Student: The target is a DUF1311 domain-containing protein from Ferrovibrio.

Target sequence: MMRILLRTLLLSCALTTLIGATALAQGQAPGREGAARANKACFNQKEAEAEAEVRTGIQLREILRRCVQIDPDGQAYLNDWYAFDQENGDRLRNAVELRRAALSRIFTTRSQAQQWETDSAVATTKPLQTNEAVCKSTYDIVERIKKDKWNGFKYYARLQEQILIYDLPLCKK

Starting binder sequence: MDEEDELEFKLEVLEQMLNQAKDQGFSKSARKYMKKLIKFLLRNAKGNSSDIYKKVKKLLKRFEKLLDDDDDDDEDDDDDD

Predicted starting complex, target first:
Amino acid sequence: MMRILLRTLLLSCALTTLIGATALAQGQAPGREGAARANKACFNQKEAEAEAEVRTGIQLREILRRCVQIDPDGQAYLNDWYAFDQENGDRLRNAVELRRAALSRIFTTRSQAQQWETDSAVATTKPLQTNEAVCKSTYDIVERIKKDKWNGFKYYARLQEQILIYDLPLCKK
Amino acid sequence: MDEEDELEFKLEVLEQMLNQAKDQGFSKSARKYMKKLIKFLLRNAKGNSSDIYKKVKKLLKRFEKLLDDDDDDDEDDDDDD
Repeated sequence: MMRILLRTLLLSCALTTLIGATALAQGQAPGREGAARANKACFNQKEAEAEAEVRTGIQLREILRRCVQIDPDGQAYLNDWYAFDQENGDRLRNAVELRRAALSRIFTTRSQAQQWETDSAVATTKPLQTNEAVCKSTYDIVERIKKDKWNGFKYYARLQEQILIYDLPLCKK
Repeated sequence: MDEEDELEFKLEVLEQMLNQAKDQGFSKSARKYMKKLIKFLLRNAKGNSSDIYKKVKKLLKRFEKLLDDDDDDDEDDDDDD
């Protein structure tokens, strides 16, 4: 009996409007519990920067992986991304840790935080359109990242922050 | 990175964003951001390079075409003065 029960069945039925709300709410900001908790379901500046870096990395890797199937240059640029990922692994890992700390602050359980990570990755990759024009313009961005290294990647992530992060607001000061 | 390099990078990012939106458009907040980015590039490109300015104008035309295809947007948003 390795299958844990039927909790998914009870939570996915017509009753989910009543009891499954906590599982379904992980992709949204937690509900308002009071004025004193108004900033709990939000990112501060550093957290938003880390989230943008995580989503940018997910997005860029996925576009380049799809470009391998479409364009003869795709593999070379995907290899360039892998080299960047390897060279900057500590910085990328730090962004992941910072966003996970933010999610631990925002969500009540680890399971909810992990589900939000999964949902945000799907939300980042599902709408992606990949054709030759997308690939060619993405290669230009990879060339900028190769030139400016970590600072180029951070700049690209900053430019995308408002487009990529639409499901939690910045905290008010 | 110097100012011209920054403008070129922003231009490349804008082009990639427009290529991504070709078939599905942009959200309301993404369109507001794109409008601000294009306005910034138009103002700042005149002082640097006519080539960058021409590229920005071409991307503006592409952006306006995507807005027409989205049609059912809320253009009632006013910028605060």

Tutor: Every structure and outcome here is a computed prediction, with no laboratory measurement behind it.

Student: Is the binder mutation Val13→Pro a gain or a loss for binding?

Tutor: A large predicted loss. Val13, in the binder's first helix, rests against target Tyr156 and Leu159. With proline, no reliable binding pose emerges. Proline lacks the backbone NH that helical hydrogen bonding needs, so it probably distorts this helix.

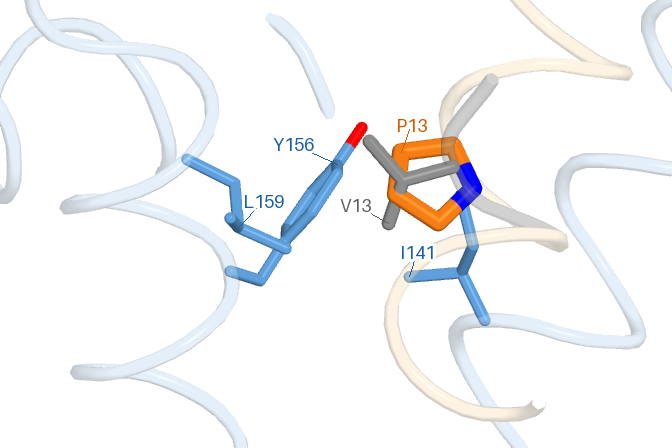
Val13→Pro overlaid on the earlier pose near target Ile141, Tyr156 and Leu159, with the old side chain grey, the new orange and target residues blue. Throughout, dashed lines are the polar contacts of just the one model drawn; some don't hold up in repeat predictions, and the text doesn't count them.

Student: How should Ala30→Ser rank against the running best?

Tutor: Far below, as modelled. Ala30, in the binder's second helix, grazes target Ile163, while serine keeps no consistent contact. A hydroxyl may suit that hydrophobic neighbour poorly, though so light a contact hardly explains the size of the drop.

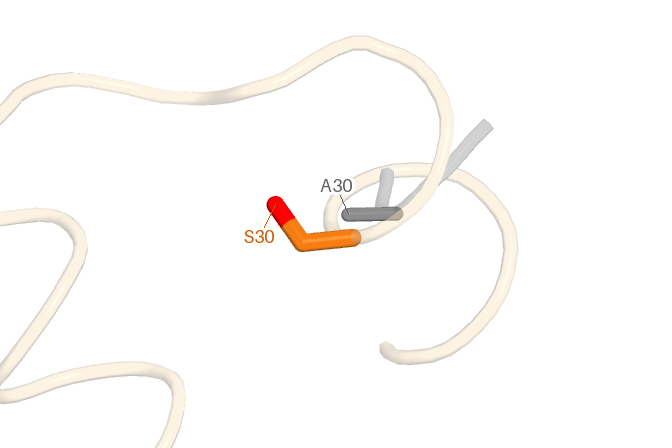
Ala30→Ser with the old binder overlaid on the new pose and no target residue near enough to draw.

Student: What does Asn19→Asp do to the bound state?

Tutor: It is predicted to destabilise it greatly. The binder's Asn19, in the first helix, touches target Ala133 and Val134 and hydrogen-bonds to Ser137 and the Ala133 backbone. The mutant cannot be placed confidently. Aspartate's side chain cannot donate a hydrogen bond to a backbone carbonyl, and partly burying its charge is probably costly.

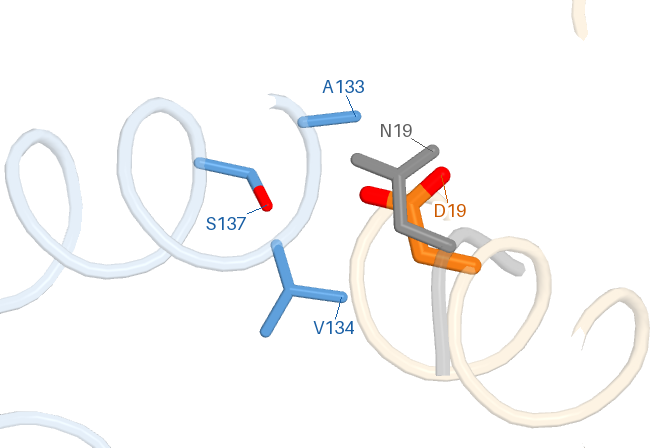
Asn19→Asp overlaid on the earlier pose, beside target Ala133, Val134 and Ser137.

Student: Would you call Asp23→Asn a gain or a loss?

Tutor: A computed loss. Either residue, on the binder's first helix, only brushes target Gln129, and binder Glu6 even gains a hydrogen bond to target Tyr155. The contacts leave this result unexplained.

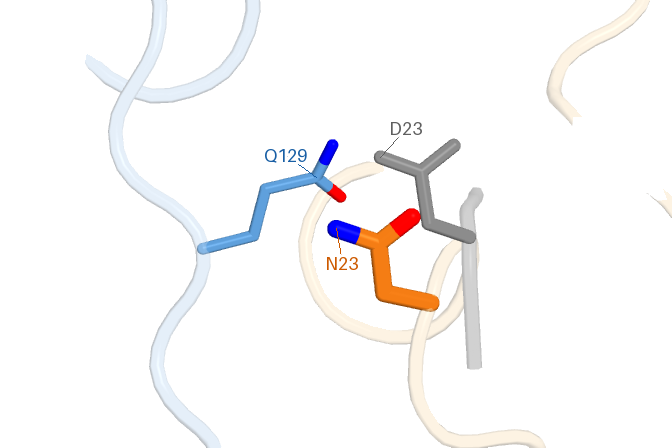
Asp23→Asn beside target Gln129.

Student: Where does Ala30→His rank?

Tutor: Far below the running best in predicted binding. Alanine's light touch on target Ile163 gives way to a complex with no dependable pose. Since serine also fares badly, this position may need something both small and nonpolar.

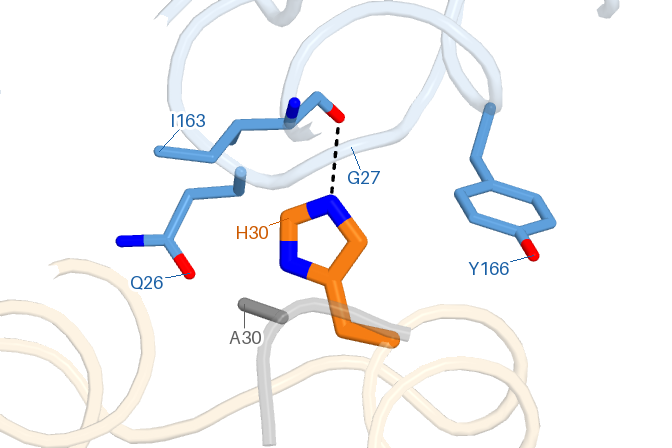
Ala30→His with target Gln26, Gly27, Ile163 and Tyr166.

Student: How would you characterise the impact of Tyr33→Phe?

Tutor: The modelled bound state is essentially unaltered. On the binder's second helix, both rings lie against target Leu159, Gln162 and Ile163. Only tyrosine hydrogen-bonds to the Leu159 backbone, which suggests that this bond adds little. The mutation is not kept.

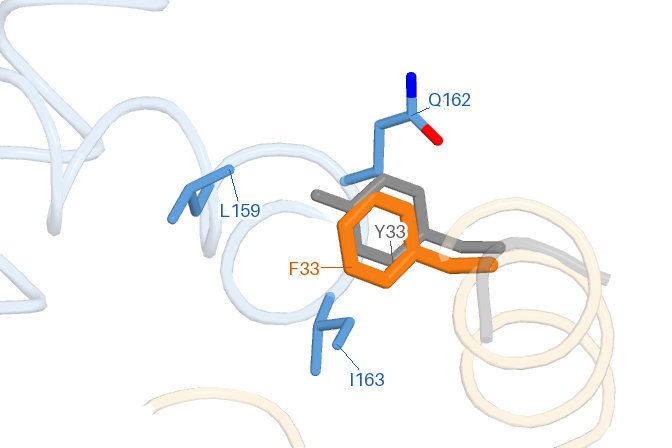
Tyr33→Phe against target Leu159, Gln162 and Ile163.

Student: Does Gln16→Arg help or hurt binding?

Tutor: It is expected to hurt badly. Gln16, midway along the binder's first helix, fits against target Ser137 and Ile141 and hydrogen-bonds to Thr138. Arginine leaves the pose uncertain, perhaps because a longer, charged side chain cannot be accommodated there.

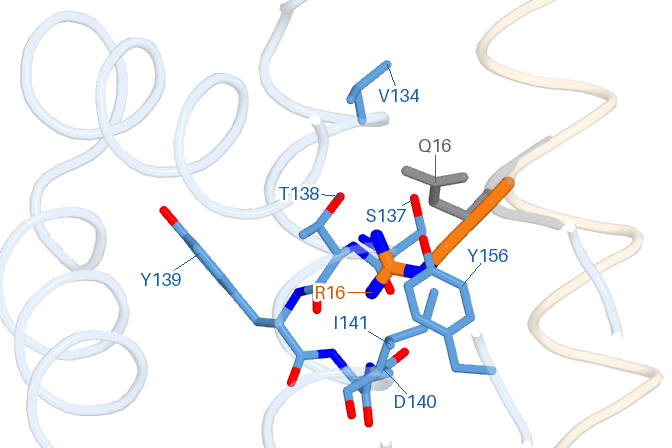
Gln16→Arg overlaid on the earlier pose, with target residues including Ser137, Thr138, Ile141 and Tyr156.

Student: How does Gln20→Asn compare with the running best?

Tutor: It is predicted to fall far below. Gln20, in the binder's first helix, contacts target Gln129 and Val134 and hydrogen-bonds to the Gln129 backbone. In the mutant the binder shifts, asparagine meets target Glu97, and binder Met1 and Glu6 leave target Tyr155. One carbon shorter, asparagine may lack the necessary reach.

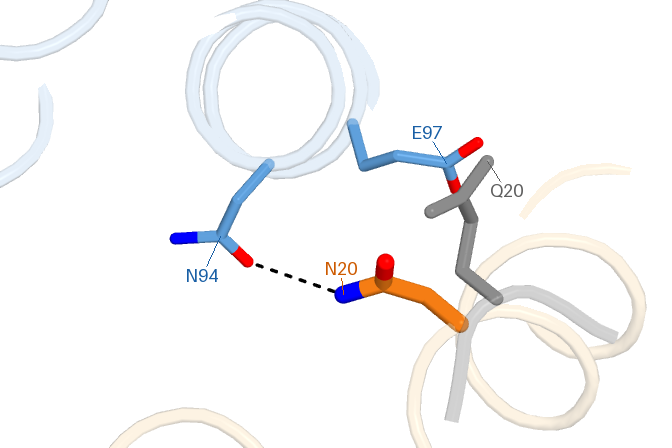
Gln20→Asn with the old binder overlaid on the new pose, near target Asn94 and Glu97.

Student: How does the bound state respond to Lys10→Tyr?

Tutor: It is strongly destabilised in the prediction. Lys10, on the binder's first helix, lies along target Tyr155 and Leu159, whereas the mutant has no convincing pose. A flexible chain may fit where a rigid ring cannot. The starting design remains the running best.

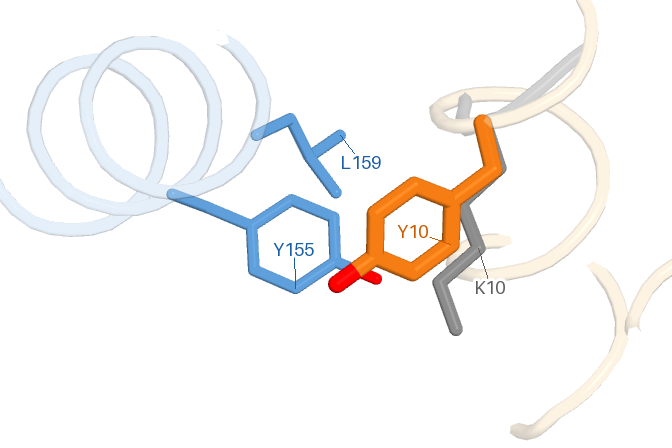
Lys10→Tyr overlaid on the earlier pose, beside target Tyr155 and Leu159.

Student: Is Gln20→Met a gain or a loss, in your view?

Tutor: A predicted gain, and this mutant becomes the running best. Methionine gives up the contacts with target Gln129 but still touches Val134. Meanwhile binder Gln16 gains a hydrogen bond to target Tyr156, and binder Asp23 settles against target Gln129 and hydrogen-bonds to Asn131. Taken with asparagine, this suggests that reach and packing matter more here than an amide.

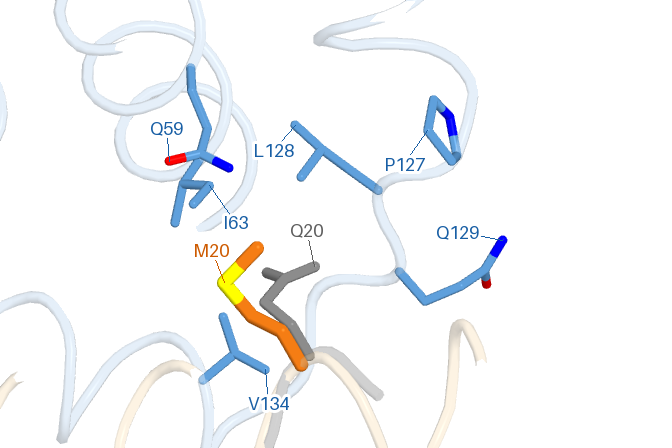
Gln20→Met among target residues including Ile63, Gln129 and Val134.

Student: Added to that running best, where does Met17→Tyr rank?

Tutor: Below it, as computed. Met17, in the binder's first helix, contacts target Gln160 and Ile163. Tyrosine keeps both and adds a hydrogen bond to Gln160, but binder Val13, Gln16 and Asp23 lose interactions with target Ile141, Ser137 and Asn131, respectively. The bulkier ring may nudge the helix out of position.

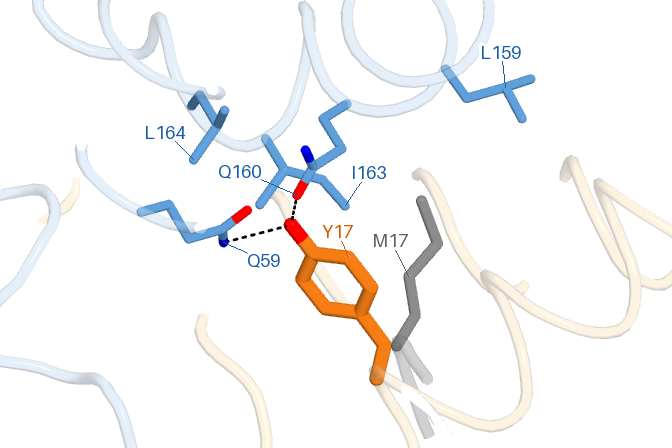
Met17→Tyr with target residues including Gln160 and Ile163.

Student: What is the effect of Gln16→His on the bound state?

Tutor: The modelled complex is destabilised. Histidine keeps the hydrogen bond to target Tyr156 and trades the one with Thr138 for one with Ser137. Binder Lys10, Val13 and Gln24 lose contact with target Tyr155, Ile141 and Leu128, respectively, so a local fit may come at a cost elsewhere.

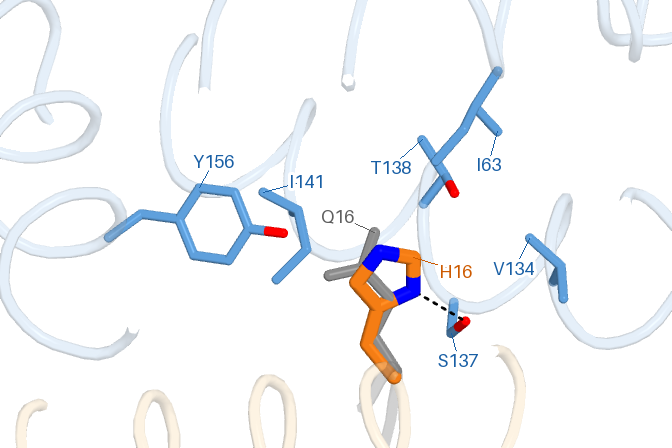
Gln16→His with target residues including Ser137, Thr138, Ile141 and Tyr156.

Student: Does binding gain or lose from Glu6→Trp?

Tutor: It is predicted to lose heavily. Both residues, early in the binder's first helix, lean on target Tyr155. Binder Gln24 loses target Leu128, while binder Asp5 and Gln16 gain interactions with target Arg144 and Tyr156, respectively. These mixed changes do not account for such a drop.

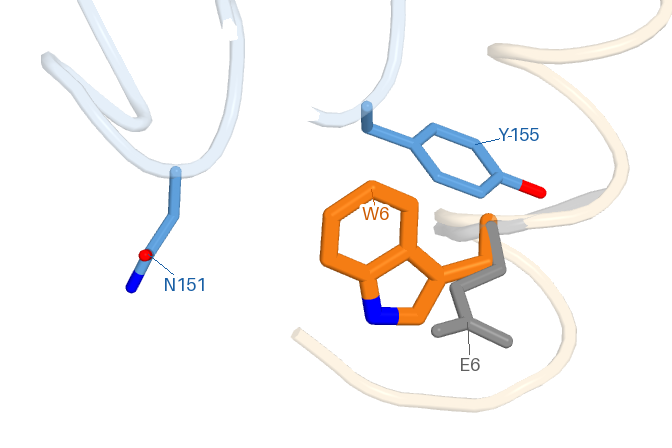
Glu6→Trp beside target Asn151 and Tyr155.

Student: Where would you place Phe9→Arg?

Tutor: Far below the running best, by prediction. Phe9, on the binder's first helix, nestles among target Ile141, Arg144, Gly152, Tyr155 and Tyr156. Arginine yields no trustworthy pose, probably because it brings positive charge into a largely hydrophobic pocket beside another arginine.

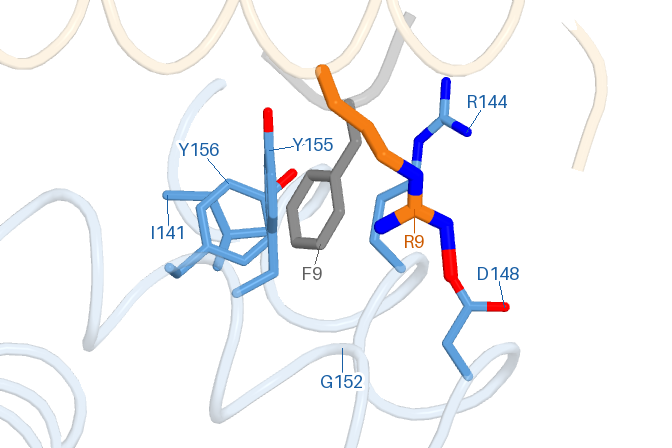
Phe9→Arg among target Ile141, Arg144, Asp148, Gly152, Tyr155 and Tyr156.

Student: How does Asp23→Leu affect the bound state?

Tutor: It is predicted to stabilise it, and joins Gln20→Met in the running best. Aspartate touches target Gln129 and hydrogen-bonds to Asn131. Leucine lies along Gln129, Thr130 and Asn131 of that target loop, with a backbone hydrogen bond to Gln129. Since asparagine does not help in the starting design, broader nonpolar packing seems a likelier cause than charge removal alone.

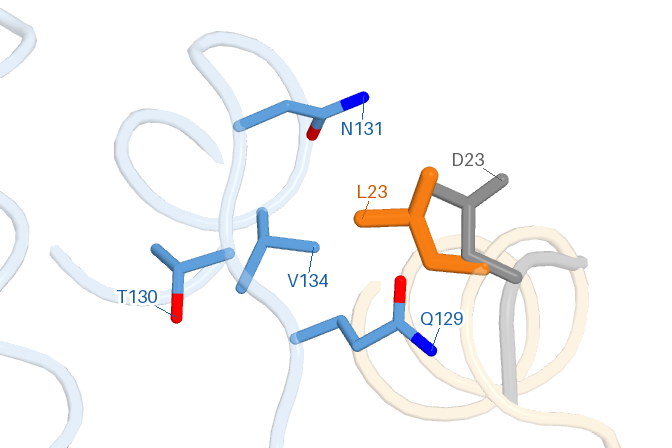
Asp23→Leu beside target Gln129, Thr130, Asn131 and Val134.

Student: On that design, is Glu12→Ile a gain or a loss?

Tutor: Seemingly neither; the prediction is a wash, so glutamate stays. Glu12, in the binder's first helix, touches target Asp140 and forms a salt bridge with Arg144. Isoleucine loses the bridge but touches both and reaches target Ile141, which binder Phe9 and Val13 then cease to contact. The gains and losses may cancel.

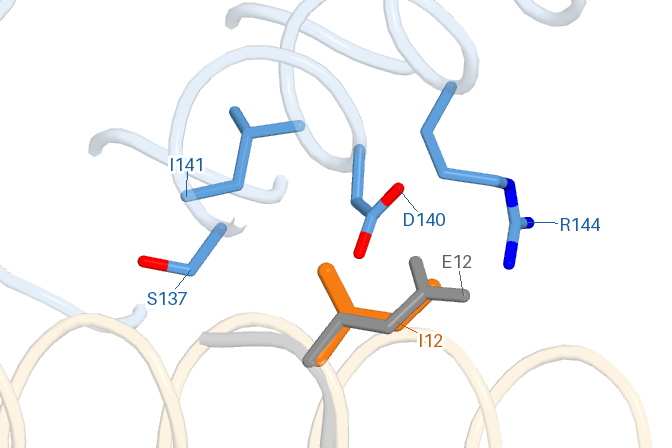
Glu12→Ile with target Ser137, Asp140, Ile141 and Arg144.

Student: With binder Leu23 now present, how does Gln16→His rank?

Tutor: About level with the running best, as modelled, and it is not kept. Histidine hydrogen-bonds to target Ser137 instead of Thr138 and Tyr156. Binder Phe9 and Val13 lose target Ile141, and binder Glu12 loses target Asp140. The contacts do not show why histidine is now tolerated, but its effect appears to depend on the surrounding sequence.

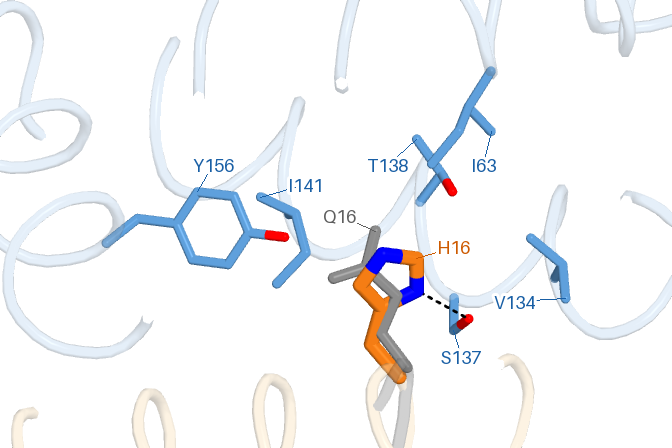
Gln16→His near target Ile63, Val134, Ser137, Thr138, Ile141 and Tyr156.

Student: Which design is best overall?

Tutor: Gln20→Met/Asp23→Leu, which has a confidently modelled interface and ranks far above the start in predicted binding.

Its sequence: MDEEDELEFKLEVLEQMLNMAKLQGFSKSARKYMKKLIKFLLRNAKGNSSDIYKKVKKLLKRFEKLLDDDDDDDEDDDDDD

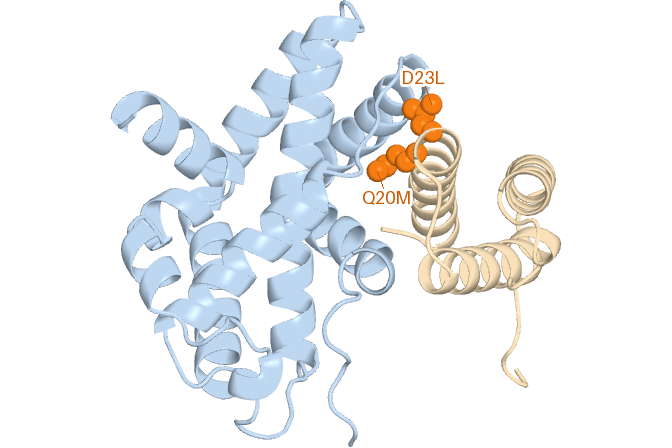
The final complex, with the target pale blue, the binder pale orange and the Gln20→Met/Asp23→Leu side chains as orange spheres.

Student: What does this target want from a binder?

Tutor: The predictions favour a helix with a largely nonpolar face. Binder Phe9 fills the pocket by target Ile141, Tyr155 and Tyr156, and binder Lys10, Val13 and Met17 extend the packing towards target Leu159 and Ile163. Further along, the improvements come from hydrophobic side chains: binder Met20 against target Ile63 and Val134, and binder Leu23 against the target loop from Gln129 to Asn131.

Neutral hydrogen-bonding groups are favoured at binder positions 16 and 19. Binder Asp5, Glu8 and Glu12 pair with target Arg144, although isoleucine can replace Glu12. On the binder's second helix, the predictions favour alanine at 30 and accept either tyrosine or phenylalanine at 33.

They argue against proline at binder position 13, new charges at 9, 16 or 19, a shortened amide at 20, and bulky rings at 6, 10, 17 or 30. An extra hydrogen bond does not ensure better predicted binding, so judge each mutation by what happens across the whole interface.